# An antibody Fv against a Ruminococcus Smr/MutS family protein

The target, a Smr/MutS family protein from Ruminococcus or possibly one domain of it: MSSGIIEIDLKGMRTEEAKEAIDQQLSRMSGSDYRLRVFHGLDKGINIRDMIYDEYTYGQHPRIIRVEHGWNGGITELVLKDY

The starting Fv: VH: DVQLQESGPSLVKPSQTLSLTCSVTGDSVSRRAWSWIRKFPGNRLEYMGFVDFNGGTFYNPSLKSRISITRDTSKNQYYLDLNSVTTEDTATYYCANDPKGYWGQGTLVTVSA VL: DIVLTQSPATLSVTPGNSVSLSCRASQSVYFALHWYQQKSHESPRLLIKYASTRMSGIPSRFSGSGSGTDFTLSINSVETEDFGMYFCQQLETPPYTFGGGTKLEIK

This is the structural model for those sequences.
């Protein structure tokens, strides 16, 4: 049984590749999935973090209600649902 | 190449409604959230609100029932209406997508009798 | 609302010297803080996004640091074109408020 949390590791990807990977993952997520946890890393992964905030906040994506911080700076959470 | 441009009157009388248009080129109004921000004399910036990709809105509580932000996706424009203005609403008004750093040139609106 | 307090209000500097501008938030905004430059009669220009990421075309003498509640914009070897107003903006919680600004002027 799925936990409703999907994890994806994007460390080392270029920003453009990371966006495509997130969008592909979102398209595969079911109605019971409520959170996409993105591992992007701290150093070069800051570009991916910034892209996530640029593209998925402010109601800029139909599936994402908000973006949240992970348990460390190398992780960012995309929230699809509140329970 | 995204460009935003404000248009509307430069002079509005107290108690009237201030109405501004933002014309967007290089991106679609229906794809993003778009903001209105104003700068008062004395260099104070105030975030007014946004309209999102679904047409949903957020309004700064300080403006509460006086503000309305709408859009027309067929014209690729979005709008600010600010009701019941006073001289304290005199400011330069900007349309923006502030997360990406896209700002219009700004338009000064003076509220004066 | 999250209040951003910028200090100093005015900073007088001789070109060639380095300065630091402070922005303090009333509660954590994590890294969701932008720094803008605004010169007379111009729109705000985004210098640093998300605390530390310099925008394309911004000179390397500009850098940002900090997280949580305490943020710093540093300008190494200030040039004459750097004079003007500097604002911080938080993007964690709407309304996405701005600081009161720091005026950078020639000494």
């Amino acid at each position: 049984m799925s936990s409703g949390i999907i994890e994806i590791d994007l460390k080392g990807m270029r920003t453009e590749e990371a966006k495509e990977a997130i969008d592909q993952q979102l398209s595969r997520m079911s109605g019971s999935d409520y959170r996409l946890r993105v591992f992007h890393g701290l150093d070069k992964g800051i570009n991916i973090r910034d892209m996530i905030y640029d593209e998925y906040t402010y109601g800029q994506h139909p599936r994402i209600i908000r973006v949240e911080h992970g348990w460390n700076g190398g992780i960012t959470e995309l929230v699809l649902k509140d329970y | 190449d995204v460009q935003l441009q404000e248009s509307g009157p430069s002079l509005v009388k107290p108690s009237q409604t201030l109405s501004l248009t933002c014309s967007v080129t290089g991106d679609s109004v229906s794809r993003r959230a778009w903001s209105w921000i104003r700068k008062f004399p004395g260099n104070r910036l105030e975030y007014m609100g946004f309209v999102d990709f679904n047409g949903g809105t957020f309004y700064n509580p300080s403006l509460k029932s006086r503000i309305s932000i709408t859009r027309d996706t067929s014209k690729n424009q979005y709008y600010l209406d600010l009701n019941s203005v006073t001289t304290e609403d005199t400011a330069t008004y900007y349309c923006a997508n502030d997360p990406k750093g896209y700002w219009g040139q700004g338009t000064l609106v003076t509220v004066s009798a | 609302d999250i209040v951003l307090t910028q200090s100093p209000a005015t900073l007088s500097v001789t070109p060639g010297n380095s300065v630091s501008l402070s922005c303090r938030a009333s509660q954590s905004v994590y890294f969701a803080l932008h720094w803008y430059q605004q010169k007379s009669h111009e729109s705000p220009r985004l210098l640093i996004k998300y605390a530390s990421t310099r925008m394309s075309g911004i000179p390397s003498r500009f850098s940002g640091s900090g997280s949580g509640t305490d943020f710093t914009l540093s300008i190494n070897s200030v040039e004459t074109e750097d004079f003007g107003m500097y604002f911080c903006q938080q993007l964690e919680t709407p309304p996405y408020t701005f600081g009161g600004g720091t005026k950078l002027e020639i000494k």

The site on the target comprised helical residues Arg49, Asp50, Tyr53, Asp54 and Glu55, a loop from Tyr58 to Pro62, and His69 on a strand. Numbering runs sequentially along each chain, without an antibody scheme.

All structures and outcomes here were computed from models of the interface, and none was measured. Each variant was made from, and compared with, the best design so far, called the parent.

## CDR-L1 and the target's aromatic residues

It would seem that changing VL Ala32 to Val left predicted affinity much higher. The starting Fv had no reliable pose, whereas this variant settled with Val32 grazing target Tyr53, Tyr58 and His69. A small branched side chain may have filled space beside these rings, though such light contact hardly explained so large an effect. This variant became the parent.

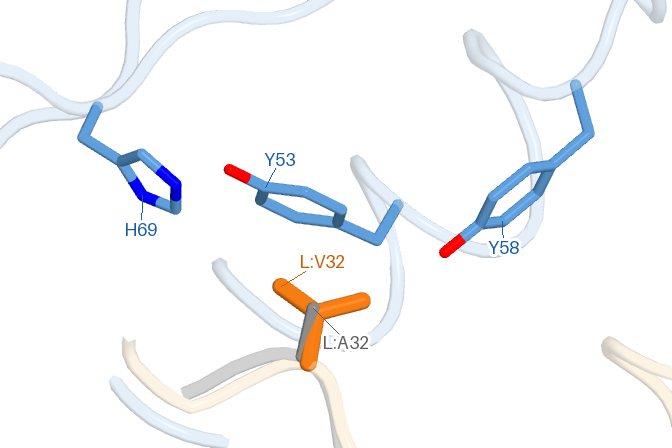
VL Ala32 to Val near target Tyr53, Tyr58 and His69, with the old side chain gray, the new one orange and target residues blue. Each close-up shows one of several predicted models, with close polar atoms joined by dashes; some don't hold up in repeat predictions, and the text doesn't count them.

Per the model, VL Tyr30 to Phe probably left recognition of the target intact. Either ring rested against target His69, suggesting that the hydroxyl added little. The parent was kept.

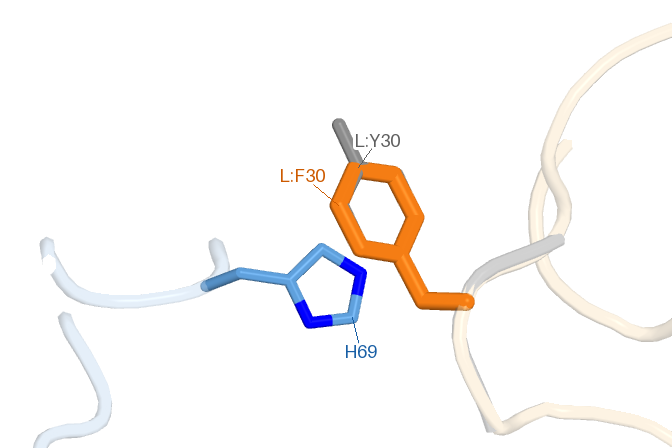
VL Tyr30 to Phe beside target His69.

After VH Asp98 to Thr, VL Tyr30 to Gly and VL Val32 to Ala, the binder showed a large predicted loss in affinity. No reliable pose remained. VH Asp98, in CDR-H3, had made no lasting target contact, while the VL changes removed the ring on target His69 and undid the earlier valine. A stripped CDR-L1 was a plausible cause, but no single change could be blamed. All were dropped.

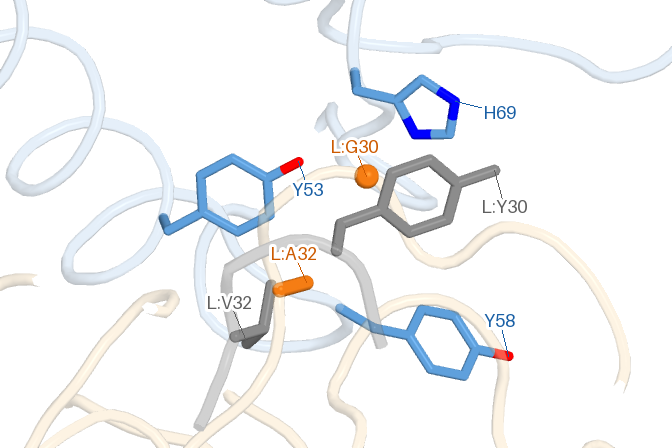
VL Val32 to Ala and VL Tyr30 to Gly, with target Tyr53, Tyr58 and His69.

## The target loop and neighbouring His69

When VH Phe53 was changed to Tyr, predicted binding went up. Both versions of this CDR-H2 residue made a backbone-to-backbone hydrogen bond with target Gly59 and lay against target Gln60 and Pro62. The unchanged contacts did not explain the gain. This variant became the parent.

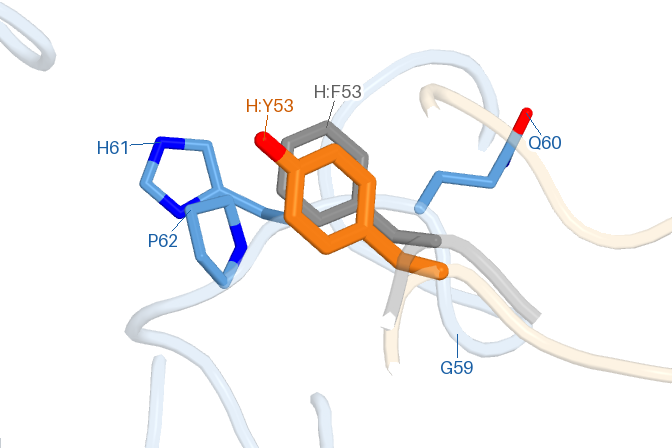
VH Phe53 to Tyr along target Gly59, Gln60, His61 and Pro62.

VL Leu91 to Trp seemed to leave modelled affinity lower. In CDR-L3, the leucine had packed against target Tyr58 and hydrogen-bonded to it through its own backbone. Tryptophan gave up both for contact with target Thr57, and VH Phe50 replaced VH Pro99 against target Tyr58. The indole was probably too bulky for the original arrangement, and the change was discarded.

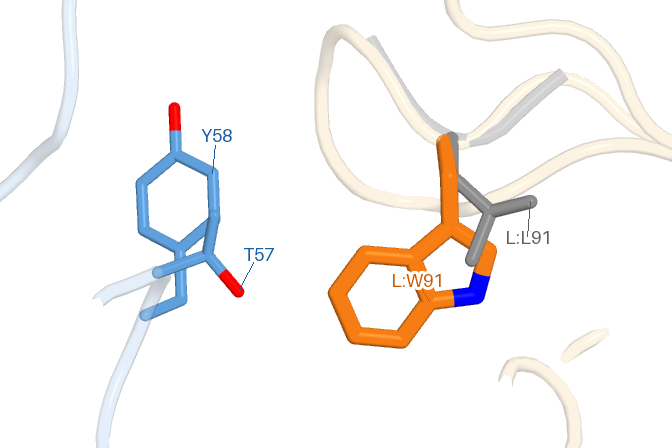
VL Leu91 to Trp near target Thr57 and Tyr58.

Per the model, VL Glu92 to Thr probably impaired recognition severely. This CDR-L3 glutamate had lain against target His69 and hydrogen-bonded to it, whereas threonine made no stable target contact. The shorter, uncharged side chain apparently could not serve the imidazole as the carboxylate had. The parent stood.

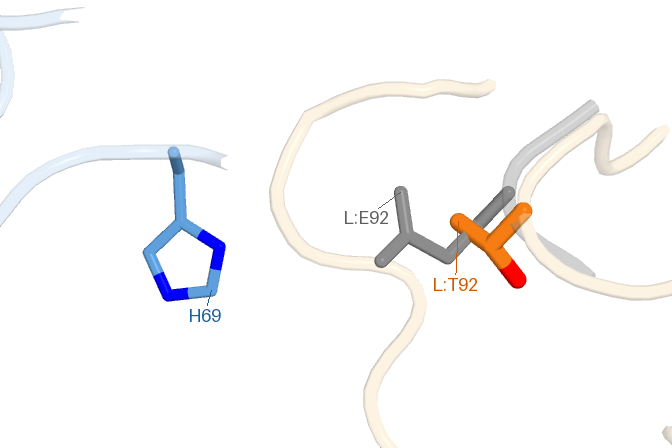
VL Glu92 to Thr beside target His69.

After VH Pro99 to Gln, the binder showed predicted parity with the parent. Glutamine kept this CDR-H3 position against target Tyr58 and added hydrogen bonds to target Thr57 and the backbone of target Tyr53. However, VH Tyr53 lost its backbone bond to target Gly59 and its contact with target Pro62. Gains in one loop may have offset losses in another, and the change was not kept.

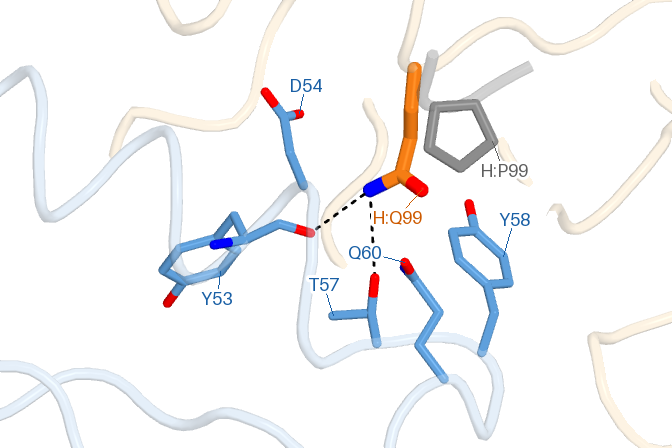
VH Pro99 to Gln among target Tyr53, Asp54, Thr57, Tyr58 and Gln60.

## The VH loops and CDR-L1

When VH Phe50 to Leu, VH Lys100 to Ile and VL Tyr30 to Phe were applied together, predicted binding stayed flat. Isoleucine gave up the CDR-H3 salt bridge to target Glu55, but VH Arg32 formed one instead, perhaps compensating. In CDR-H2, Leu50 brushed target Tyr58, where phenylalanine had made no lasting contact, and VH Tyr53 reached target His61. VL Phe30 stayed on target His69. The parent was retained.

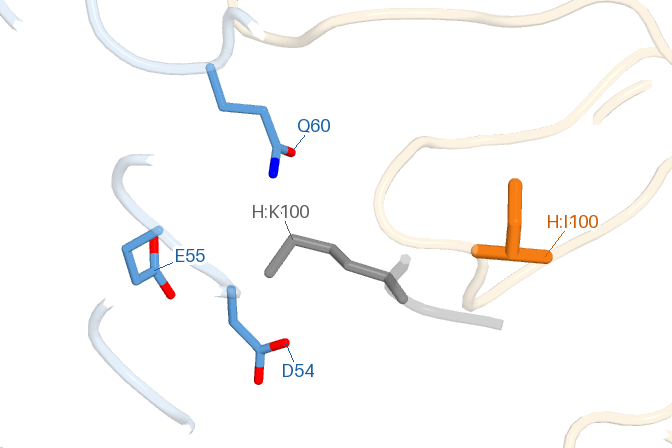
VH Lys100 to Ile near target Asp54, Glu55 and Gln60.

It would seem that combining VH Phe50 to Leu, VH Phe58 to Pro and VL Tyr30 to Phe left predicted affinity higher. VH Leu50 again brushed target Tyr58, and VL Phe30 rested on target His69. VH position 58 had no stable target contact before or after, yet nearby VH Tyr53 gained target His61, and VH Asn54 hydrogen-bonded to the backbone of target Pro62. Proline, which restricts the backbone, may have helped shape CDR-H2, but it was not tested alone. All three changes passed into the new parent.

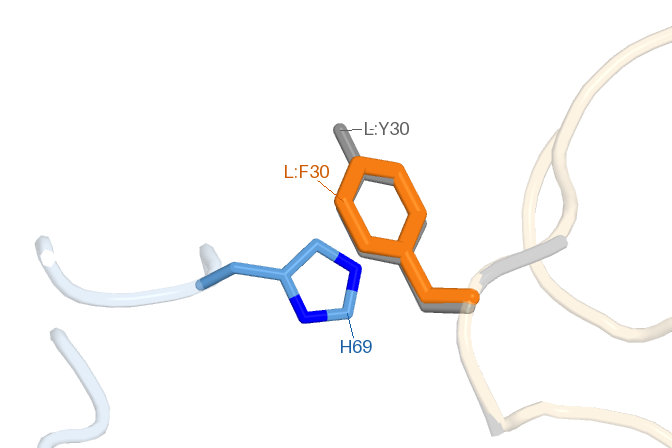
VL Tyr30 to Phe against target His69.

Per the model, VH Ala33 to Asn probably weakened recognition sharply. In CDR-H1, alanine had sat against target Gly59. Asparagine instead hydrogen-bonded to the backbone of target Tyr58, while VH Tyr53, Asn54 and Pro99 lost contacts with target His61, Pro62 and Tyr58, respectively. Glycine allows a close approach, which the larger side chain probably disturbed. The change was dropped.

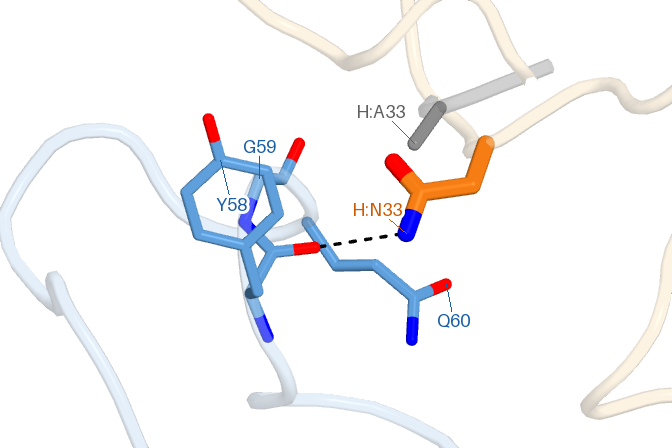
VH Ala33 to Asn by target Tyr58, Gly59 and Gln60.

After VH Tyr53 to Arg, VL Phe30 to Val and VL Tyr96 to Phe, predicted affinity fell far below the parent's. The new VL residues still lay against target His69 and Tyr58, respectively. Arginine, however, only skimmed the target loop, losing the backbone bond to Gly59, and VH Asn54 lost its bond to target Pro62. This pointed toward CDR-H2 without isolating the cause. The parent remained.

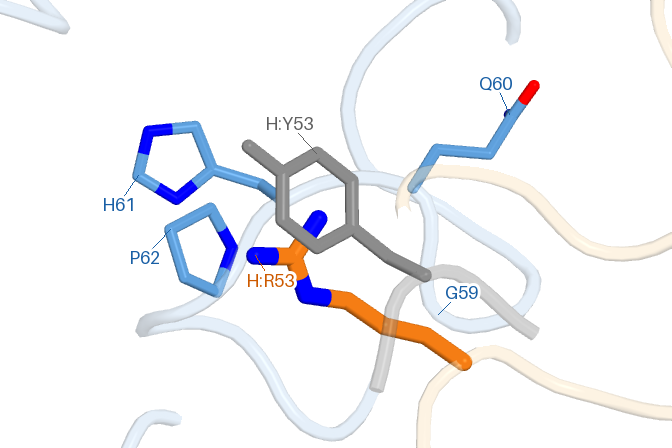
VH Tyr53 to Arg along target Gly59, Gln60, His61 and Pro62.

## Target His69, the helix and the adjoining loop

When VL Glu92 was changed to Arg, predicted binding went down steeply. Like threonine, arginine made no lasting target contact. VL Phe31 also left target His69, and VH Asn54 and Pro99 lost their contacts with the target loop. Since a short and a long replacement both fared badly, the carboxylate's hydrogen bond to His69 probably mattered more than reach alone. Glutamate stayed.

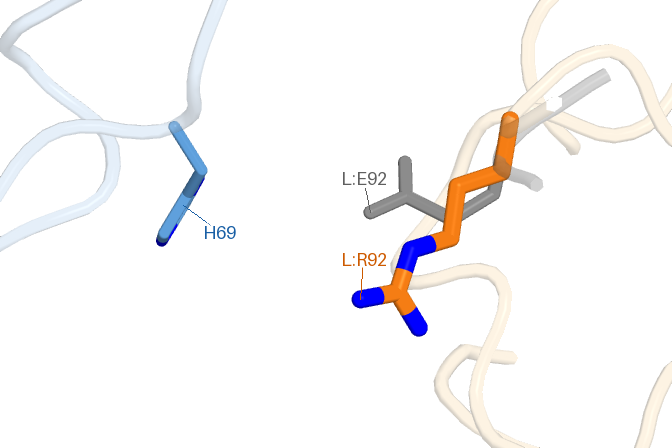
VL Glu92 to Arg beside target His69.

Together, VH Tyr53 to Ser, VL Phe30 to Leu and VL Tyr50 to Trp seemed to leave modelled affinity much lower. Serine kept the backbone bond to target Gly59 but lost target His61 and Pro62. Leucine only grazed target His69, which also lost VL Phe31 and the bond from VL Glu92. In CDR-L2, tryptophan still hydrogen-bonded to target Asp54, though no longer to its backbone. With several patches disturbed, the blame could not be divided, and nothing was kept.

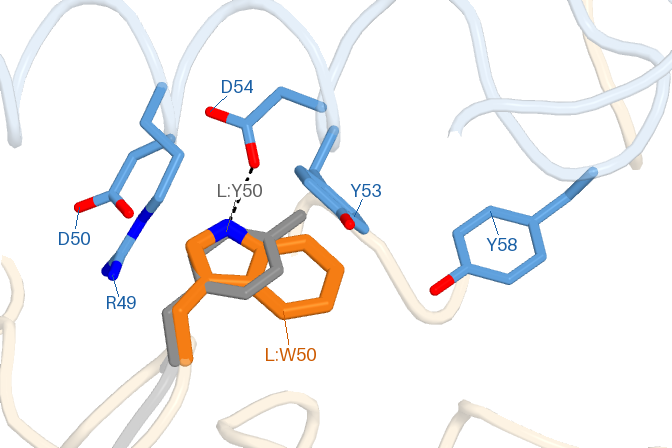
VL Tyr50 to Trp among target Arg49, Asp50, Tyr53, Asp54 and Tyr58.

Per the model, VL Tyr50 to Phe probably impaired recognition. The ring still lay across target Asp50, Tyr53 and Asp54, but its hydrogen bonds to the side chain and backbone of Asp54 vanished. Here, unlike at VL position 30, the hydroxyl appeared to be useful. The parent stood.

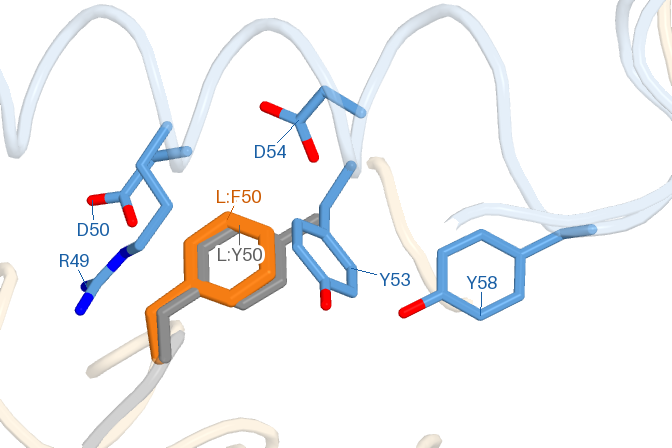
VL Tyr50 to Phe among target Arg49, Asp50, Tyr53, Asp54 and Tyr58.

After VL Lys49 to Pro, the binder showed a predicted loss in affinity. This framework lysine had formed a salt bridge with target Asp54, which proline could not replace, and VH Asn54 lost its bond to target Pro62. Both the missing charge and backbone strain could have contributed. Lysine was retained.

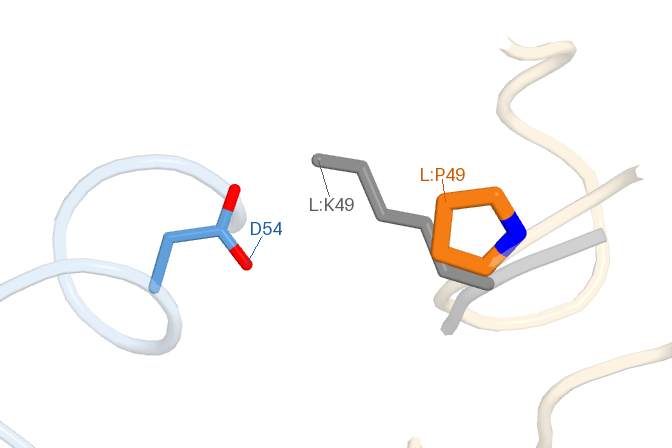
VL Lys49 to Pro near target Asp54.

When VH Leu50 to Phe, VH Asp52 to Asn and VL Phe30 to Asp were applied, predicted binding dropped heavily. The changed VH residues kept similar contacts, with position 50 grazing target Tyr58 and position 52 against target Gly59. VL Asp30 hydrogen-bonded to target His69 while VL Glu92 stopped doing so, perhaps because the carboxylates competed. CDR-H2 also lost its contact with target His61 and its bond to target Pro62. No change was isolated, and the parent was kept.

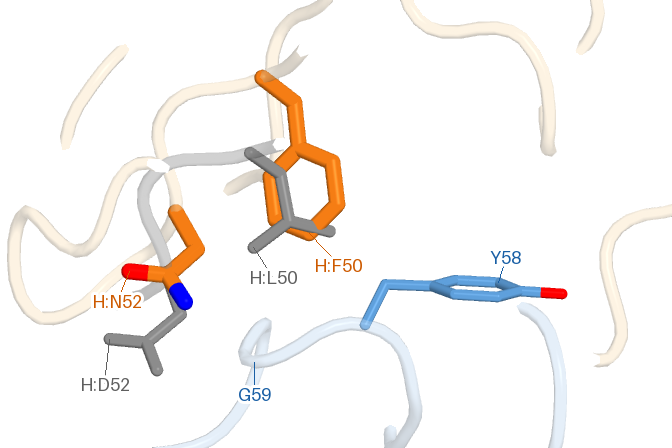
VH Asp52 to Asn and VH Leu50 to Phe, with target Tyr58 and Gly59.

## The whole interface

The best design was the ninth variant, carrying VH Leu50, Tyr53 and Pro58 with VL Phe30 and Val32. It had a confidently modelled interface and was predicted to bind far better than the starting Fv.

Its sequence: VH: DVQLQESGPSLVKPSQTLSLTCSVTGDSVSRRAWSWIRKFPGNRLEYMGLVDYNGGTPYNPSLKSRISITRDTSKNQYYLDLNSVTTEDTATYYCANDPKGYWGQGTLVTVSA VL: DIVLTQSPATLSVTPGNSVSLSCRASQSVFFVLHWYQQKSHESPRLLIKYASTRMSGIPSRFSGSGSGTDFTLSINSVETEDFGMYFCQQLETPPYTFGGGTKLEIK

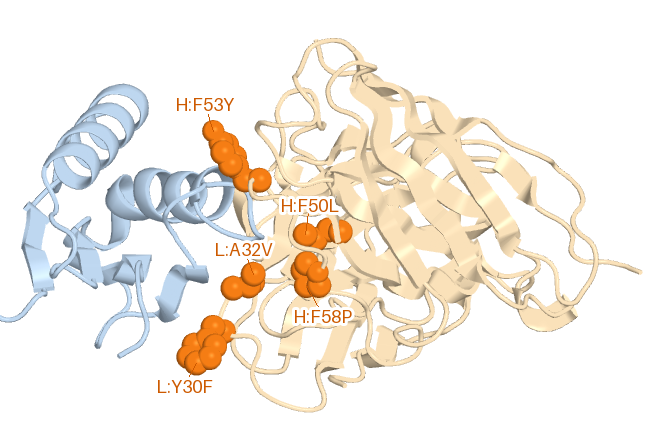
The whole final complex, with the target pale blue, the binder pale orange and side chains that differ from the start as orange spheres.

Along the target's helix, the predictions favored a mix of packing and polar partners. VL Val32 and Phe31 lay against target Tyr53, while VL Tyr50 offered a hydroxyl and VL Lys49 a positive charge to target Asp54. VL Thr53 hydrogen-bonded to target Asp50, and VH Lys100 paired with target Glu55, though that lysine appeared replaceable.

At target His69, they favored the carboxylate of VL Glu92, accompanied by aromatic rings at VL positions 30 and 31. On the target loop, they favored VL Leu91 against Tyr58, alongside VL Tyr96 and VH Pro99, a small VH Ala33 against Gly59, and VH Tyr53 spanning Gly59 to Pro62.

The predictions argued against extra bulk at VH 33 or VL 91, against removing the partners of target Asp54 or His69, and against new hydrogen bonds made at the expense of an existing fit.